Side-chain replacements in a minibinder for a Copia-like retrotransposon protein

The target was the retrotransposon Copia-like N-terminal domain-containing protein from Mesangiospermae.

Target sequence: MENMSRMISLNGANYHLWKGTMEDLLFVKEFHVPVFEEQKPEKKTDEEWKLQHRQVCGLIRQWVDDNVLHHIETETDARSLWKKLEQLYARKTGNNKMYMIKKLIELRYQEGTPMTDHLNAFQGLLNKLSDMGIKFDDEIHGLWLLGTLPDSWE

Starting binder sequence: MPLSGRERERERERARRRSIRAVRIMRYIVEAFHKIGVLDEDDFREGMRVIDRVKDSNNGAYISEEVRNYQLSVVDRKMAQ

A model of the two together, with the target as the first chain:
Amino acid sequence: MENMSRMISLNGANYHLWKGTMEDLLFVKEFHVPVFEEQKPEKKTDEEWKLQHRQVCGLIRQWVDDNVLHHIETETDARSLWKKLEQLYARKTGNNKMYMIKKLIELRYQEGTPMTDHLNAFQGLLNKLSDMGIKFDDEIHGLWLLGTLPDSWE
Amino acid sequence: MPLSGRERERERERARRRSIRAVRIMRYIVEAFHKIGVLDEDDFREGMRVIDRVKDSNNGAYISEEVRNYQLSVVDRKMAQ
């Protein structure tokens, strides 16, 4: 059970991070072929291929939240299951990504409020973007934070 | 010995460093937004033109308001699509 400590469950907000970690798990278990290839390998029988599809579907369903599970609980084709999750959650995560980027661009320190509240809001936005697979270099974090302060502080 | 000459030289050097740093930060941010897909190729080129327009008039801010407003306009357009 390699890397099980890094696996996360799909909750609709973390599709890009979930996708990357699930792909890694599929490759480690050698379960990736039914997900990424349409053609059965010549060395497999139709029965072995069908079984592998069901095994992969079962594995993927272990790593989704209940509100996701009902969309895929009867799927037996791993490629179809994978594409359905992409259709349902990639766009939703993309819209949330754009909204969080907007909030980051708009963030300004409101004078008279505790600086710790501002720092927590900044870190919260960075954490949410990181959950979506977006990370900025550490050097830029400090510089961007300074950009949220009033010009008179410079 | 005129101390004003040394003071003026130090102020020019500080202003130059601020301007160089601000341009680098704005370029890095526009590049980062291009890399993550917020800016397409045409939006990226326009972002760089906005930075060029403001690079000598940025009054000490690390991120020009014109650059911020440009980025917001792109984000708002993409959210509306």

All structures and effects on binding were computed rather than measured, and they may not hold in an experiment.

The first variant combined E65Y and L72F in helix 3 of the binder, and it scored far below the starting design. E65 had formed a salt bridge with target R108, while L72 had rested against target I105 and E106. The variant could not be placed reliably on the target, so its contacts were unknown. Loss of the charge pair or crowding by either aromatic ring could have been responsible. The starting design remained the current lead.

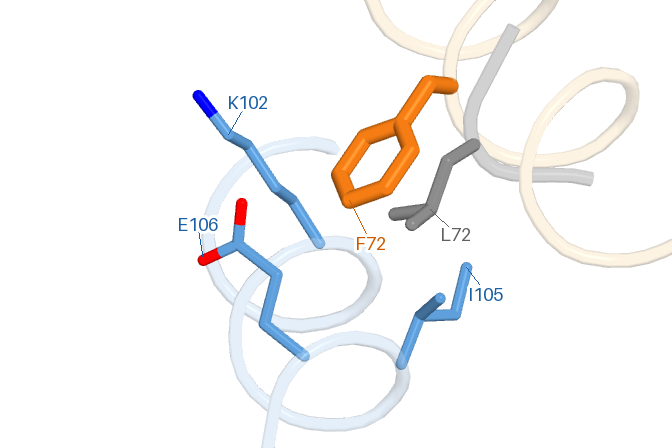
Binder L72F is shown near target K102, I105 and E106, with the old side chain gray, the new one orange and the target's residues blue. Here and below, any dashes link polar atoms that lie close in one sampled model; the discussion ignores those that don't recur across predictions.

E66T, also in helix 3, was predicted to strengthen binding. Neither glutamate nor threonine kept a lasting contact with the target. Nearby, binder L72 gained packing against target K102, binder R68 exchanged a hydrogen bond to the backbone of target I105 for packing against that residue, and binder Y62 lost contact with target L146. A small adjustment of the helix was possible, but the contacts gave no direct explanation. This variant became the current lead.

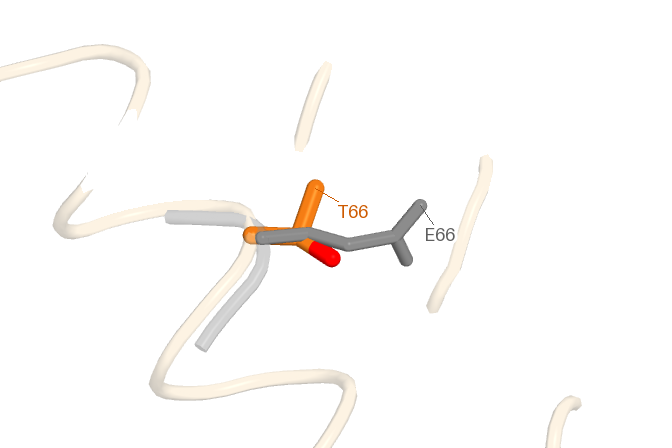
Binder E66T is shown, with no target residue near enough to be drawn.

Pairing V38A, in a binder loop, with R68N in helix 3 was computed to be highly unfavorable. V38 had touched target M98. R68 had lain against target I105 and R108, despite the latter's like charge, and hydrogen-bonded to the backbone of target G147. No dependable model of the new complex emerged. Both replacements shortened a contacting side chain, so lost reach was plausible at either site, and neither was kept.

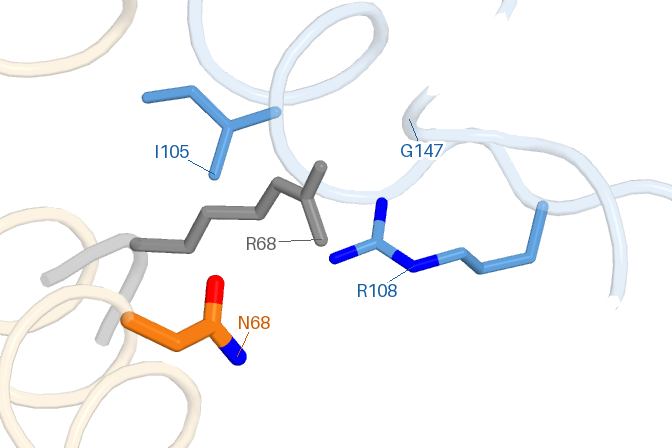
Binder R68N is shown with target I105, R108 and G147.

With L72Y and M79N in helix 3, the binder was predicted to bind far more weakly than the current lead. L72 had fitted against target K102, I105 and E106, and M79 against target M98 and Y99; the variant's binding position was uncertain. Tyrosine may have been too bulky, or asparagine too short and polar for a hydrophobic patch. An aromatic residue at 72 had again accompanied a large loss, though never as the only replacement. The pair was dropped.

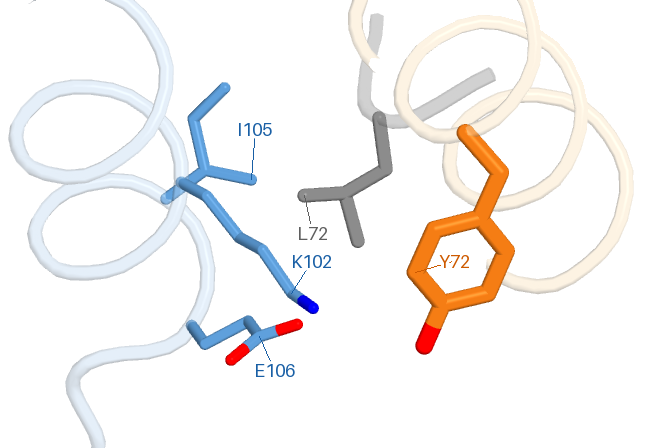
Binder L72Y appears beside target K102, I105 and E106.

R21V, in helix 1, scored about level with the current lead. The arginine had only grazed target E154, and valine made no persistent contact, so there was apparently little to lose or gain. R21 stayed.

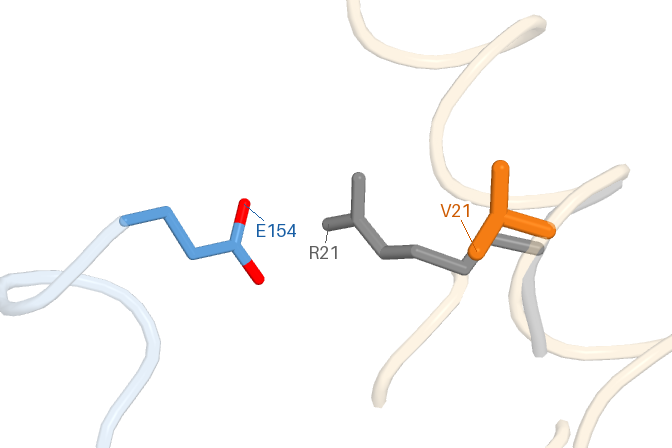
Binder R21V is drawn with target E154.

The next variant carried R24Y and Y28K in helix 1 and was predicted to bind more tightly. R24 had lacked a stable partner, whereas Y24 packed against target L143. Y28 had hydrogen-bonded to target E139 and touched target I140 and L143; K28 gave up I140, kept L143 and formed a salt bridge with E139. Binder R18 also came against target D151, and binder R21 gained hydrogen bonds to the backbone of target D151 and W153. A ring beside the leucine and a positive charge beside the glutamate both made chemical sense, but their effects could not be separated. Both joined E66T in the current lead.

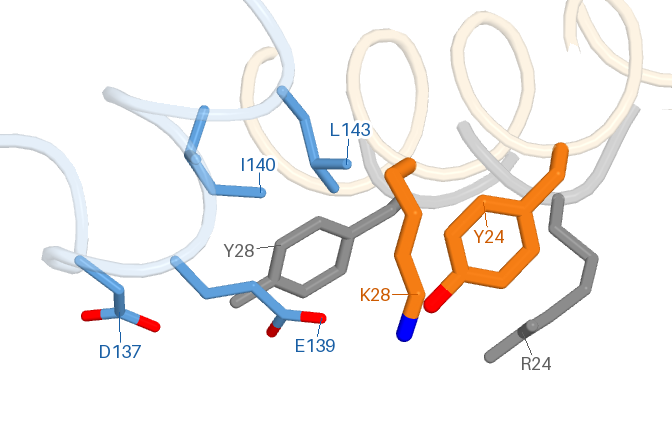
Binder R24Y and Y28K are shown with target D137, E139, I140 and L143.

A32I, further along helix 1, was predicted to weaken binding. Isoleucine met the same target residues as alanine, F136 and I140. Meanwhile, binder R21 lost its hydrogen bonds to the target backbone, and binder K35 lost a salt bridge with target D137. The larger, branched side chain may have wedged the helix away from a surface that alanine already fitted. A32 was retained.

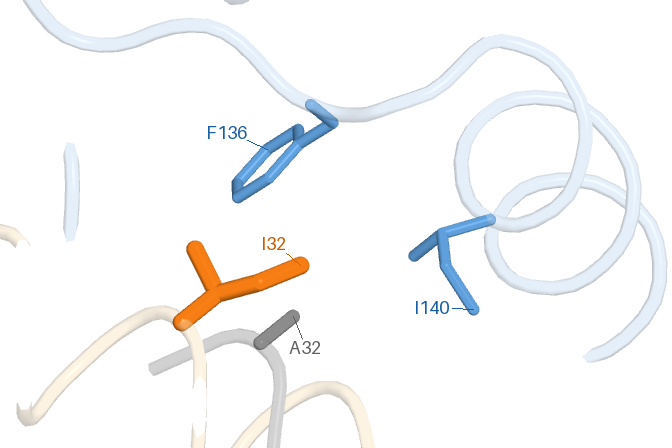
Binder A32I appears with target F136 and I140.

Together, R14K and R21M in helix 1 were predicted to be harmless. Position 14 only brushed target E154 with either side chain. M21 lacked the arginine's hydrogen bonds to the backbone of target D151 and W153, and binder A61 lost its packing and backbone hydrogen bond with D151. These contacts seemed to contribute little, perhaps because water could satisfy the same polar groups. The current lead was unchanged.

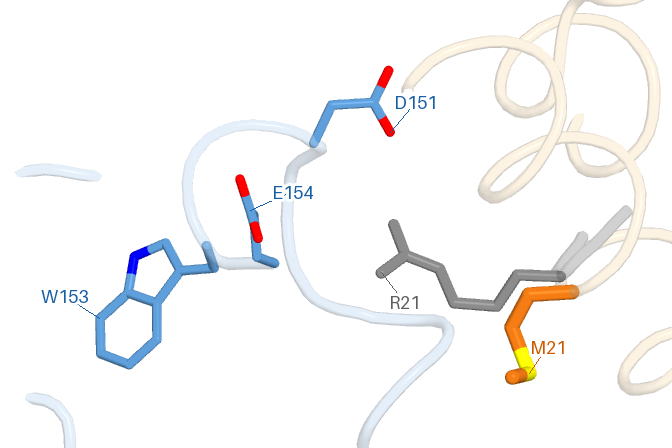
Binder R21M is shown near target D151, W153 and E154.

The helix 1 replacement F33L was computed to be favorable. Phenylalanine had contacted target I101, I105, F136 and W144, of which leucine kept only W144. However, binder I36 regained packing against target I134, and binder V38 settled against target M98 and I101. The smaller hydrophobic side chain may have let its neighbors sit closer, which would make one residue's own contacts a poor guide to the overall fit. F33L was carried into the current lead.

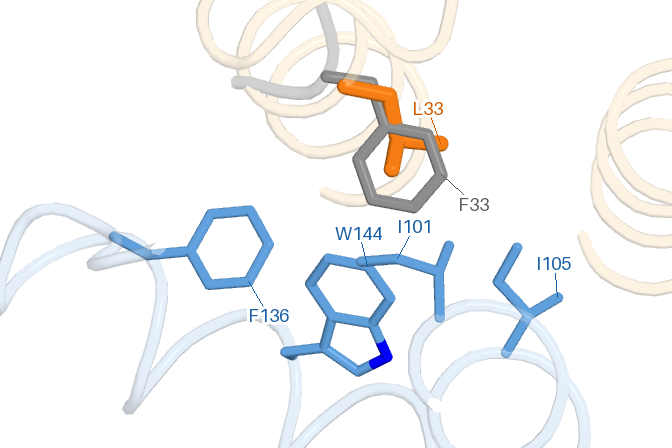
Binder F33L is drawn among target I101, I105, F136 and W144.

L72V in helix 3 left predicted binding about the same. Valine reached target K102, I105 and E106, just as leucine had, although a distant salt bridge between binder R18 and target D151 disappeared. A smaller aliphatic side chain thus seemed sufficient here, which was compatible with crowding by the earlier aromatic rings but did not prove it. L72 was kept.

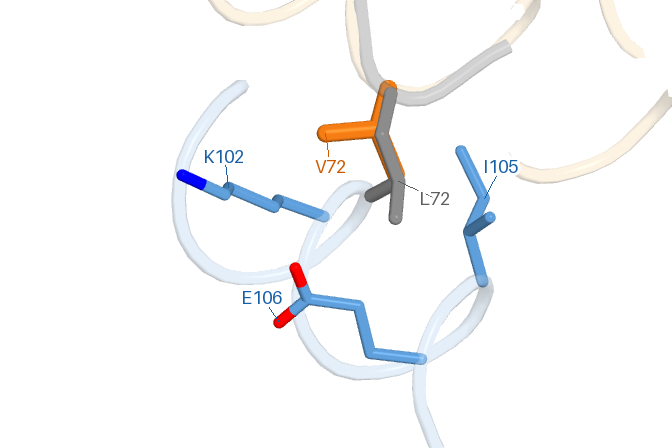
Binder L72V is shown with target K102, I105 and E106.

The variant with R21K in helix 1 scored on a par with the current lead. Lysine preserved the charge but only skimmed target W153, without the arginine's hydrogen bonds to the backbone of target D151 and W153. The salt bridge from binder R18 to D151 was also absent. As with valine and methionine, the predictions showed no particular need for arginine at 21. The replacement was not adopted.

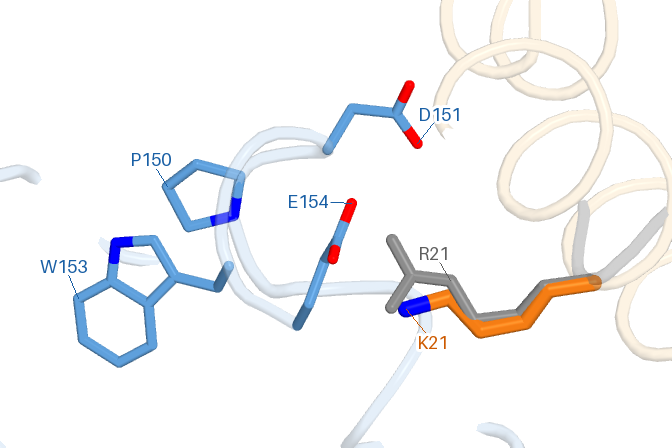
Binder R21K appears near target P150, D151, W153 and E154.

On its own, R14K in helix 1 was computed to be neutral. The arginine's glancing contact with target E154 vanished, while binder R18 gained packing against target S152 and lost its salt bridge with target D151. This fitted a position at the fringe of the interface, and the current lead kept R14.

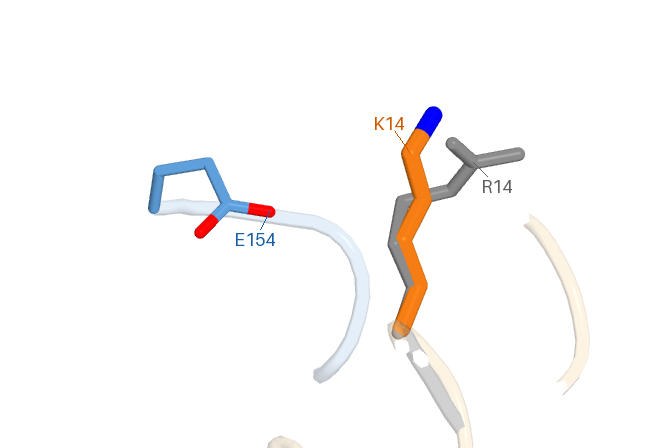
Binder R14K is shown beside target E154.

K28R, in helix 1, was predicted neither to strengthen nor to weaken binding. In the current lead, K28 touched target L143 but no longer paired with target E139. Arginine restored that salt bridge and packed against target I140 as well as L143. Binder E65 gained a salt bridge with target R108, but binder Y24 lost its hydrogen bond to E139. Positions 24 and 28 may have been competing for the same glutamate, leaving little net gain. K28 stayed.

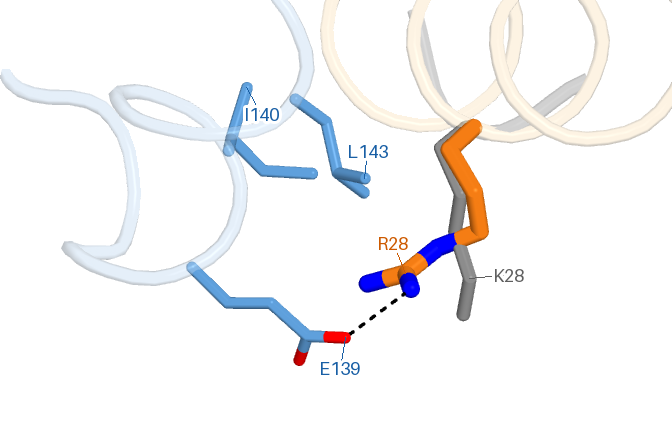
Binder K28R is drawn with target E139, I140 and L143.

In the loop after helix 1, V38L was predicted to be harmless. Valine had contacted target M98 and I101, whereas leucine, although larger, reached only M98. Binder E65 again paired with target R108. The site appeared to accept either aliphatic side chain without rewarding the extra size, and V38 remained.

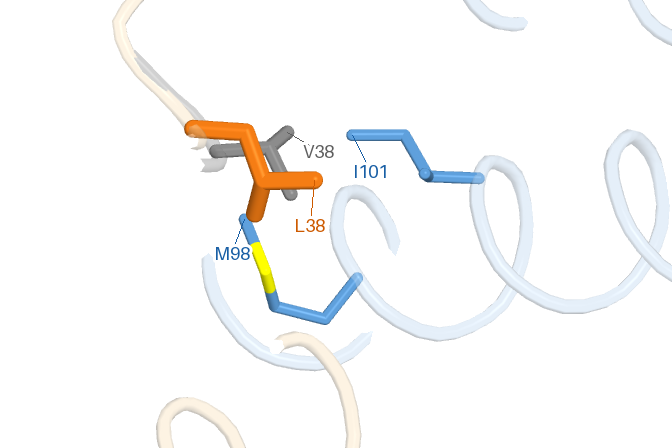
Binder V38L appears with target M98 and I101.

I36V, near the end of helix 1, scored about the same as the current lead. Valine preserved the packing against target I134 and F136, while binder L33 picked up target I101 and binder K78 picked up target M98. The extra carbon of isoleucine seemed unnecessary for covering this hydrophobic patch. The current lead did not change.

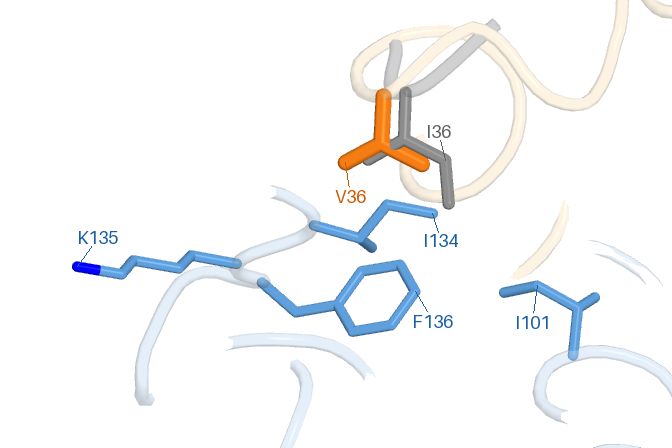
Binder I36V is shown among target I101, I134, K135 and F136.

R68K in helix 3 made no appreciable difference to predicted binding. Lysine reproduced the arginine's packing against target I105 and R108 and its hydrogen bond to the backbone of target G147, and likewise put a positive charge near R108. Binder E65 gained a salt bridge with R108, and binder R18 lost one with target D151. A long side chain ending in a hydrogen-bond donor appeared to be enough. R68 was retained.

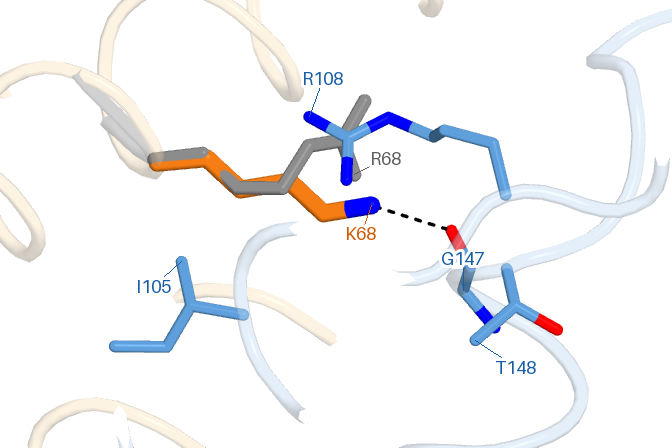
Binder R68K is drawn with target I105, R108, G147 and T148.

The best design overall carried R24Y, Y28K, F33L and E66T, and it was predicted to bind far more tightly than the starting design, with a confidently modelled interface.

Final binder sequence: MPLSGRERERERERARRRSIRAVYIMRKIVEALHKIGVLDEDDFREGMRVIDRVKDSNNGAYISETVRNYQLSVVDRKMAQ

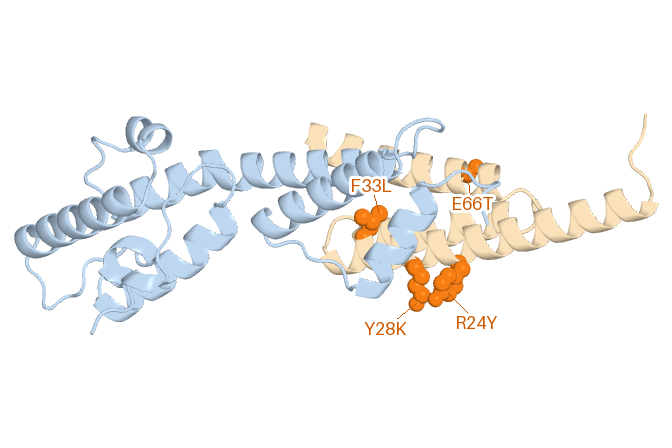
The whole final complex is shown with the target pale blue, the binder pale orange and the side chains that differ from the start as orange spheres.

Taken together, the predictions favored a binder that covered the target's hydrophobic surface with moderately sized side chains from helices 1 and 3. In helix 1, binder I25 met target L143, I29 and L33 met target W144, A32 met target F136 and I140, and I36 met target I134 and F136. Binder V38 in the loop and Q71, L72, V75 and M79 in helix 3 covered the target's helical face from M98 to E106. Alanine was preferred to isoleucine at 32 and leucine to phenylalanine at 33, while modest aliphatic exchanges were tolerated at 36, 38 and 72.

Around that core, the predictions favored binder Y24 and K28 as a pair near target E139 and L143, and T66 for reasons that remained unclear. Either lysine or arginine served at binder positions 28 and 68. Binder K35 and D76 complemented the charges of target D137 and K102, although, like several core positions, they were never varied. Binder positions 14 and 21 tolerated every replacement tried.

The predictions argued against extra bulk at binder positions 32 and 33. With less certainty, because the replacements came in pairs, they also argued against aromatic rings at 65 and 72 and against shortening 38 to alanine or 68 and 79 to asparagine.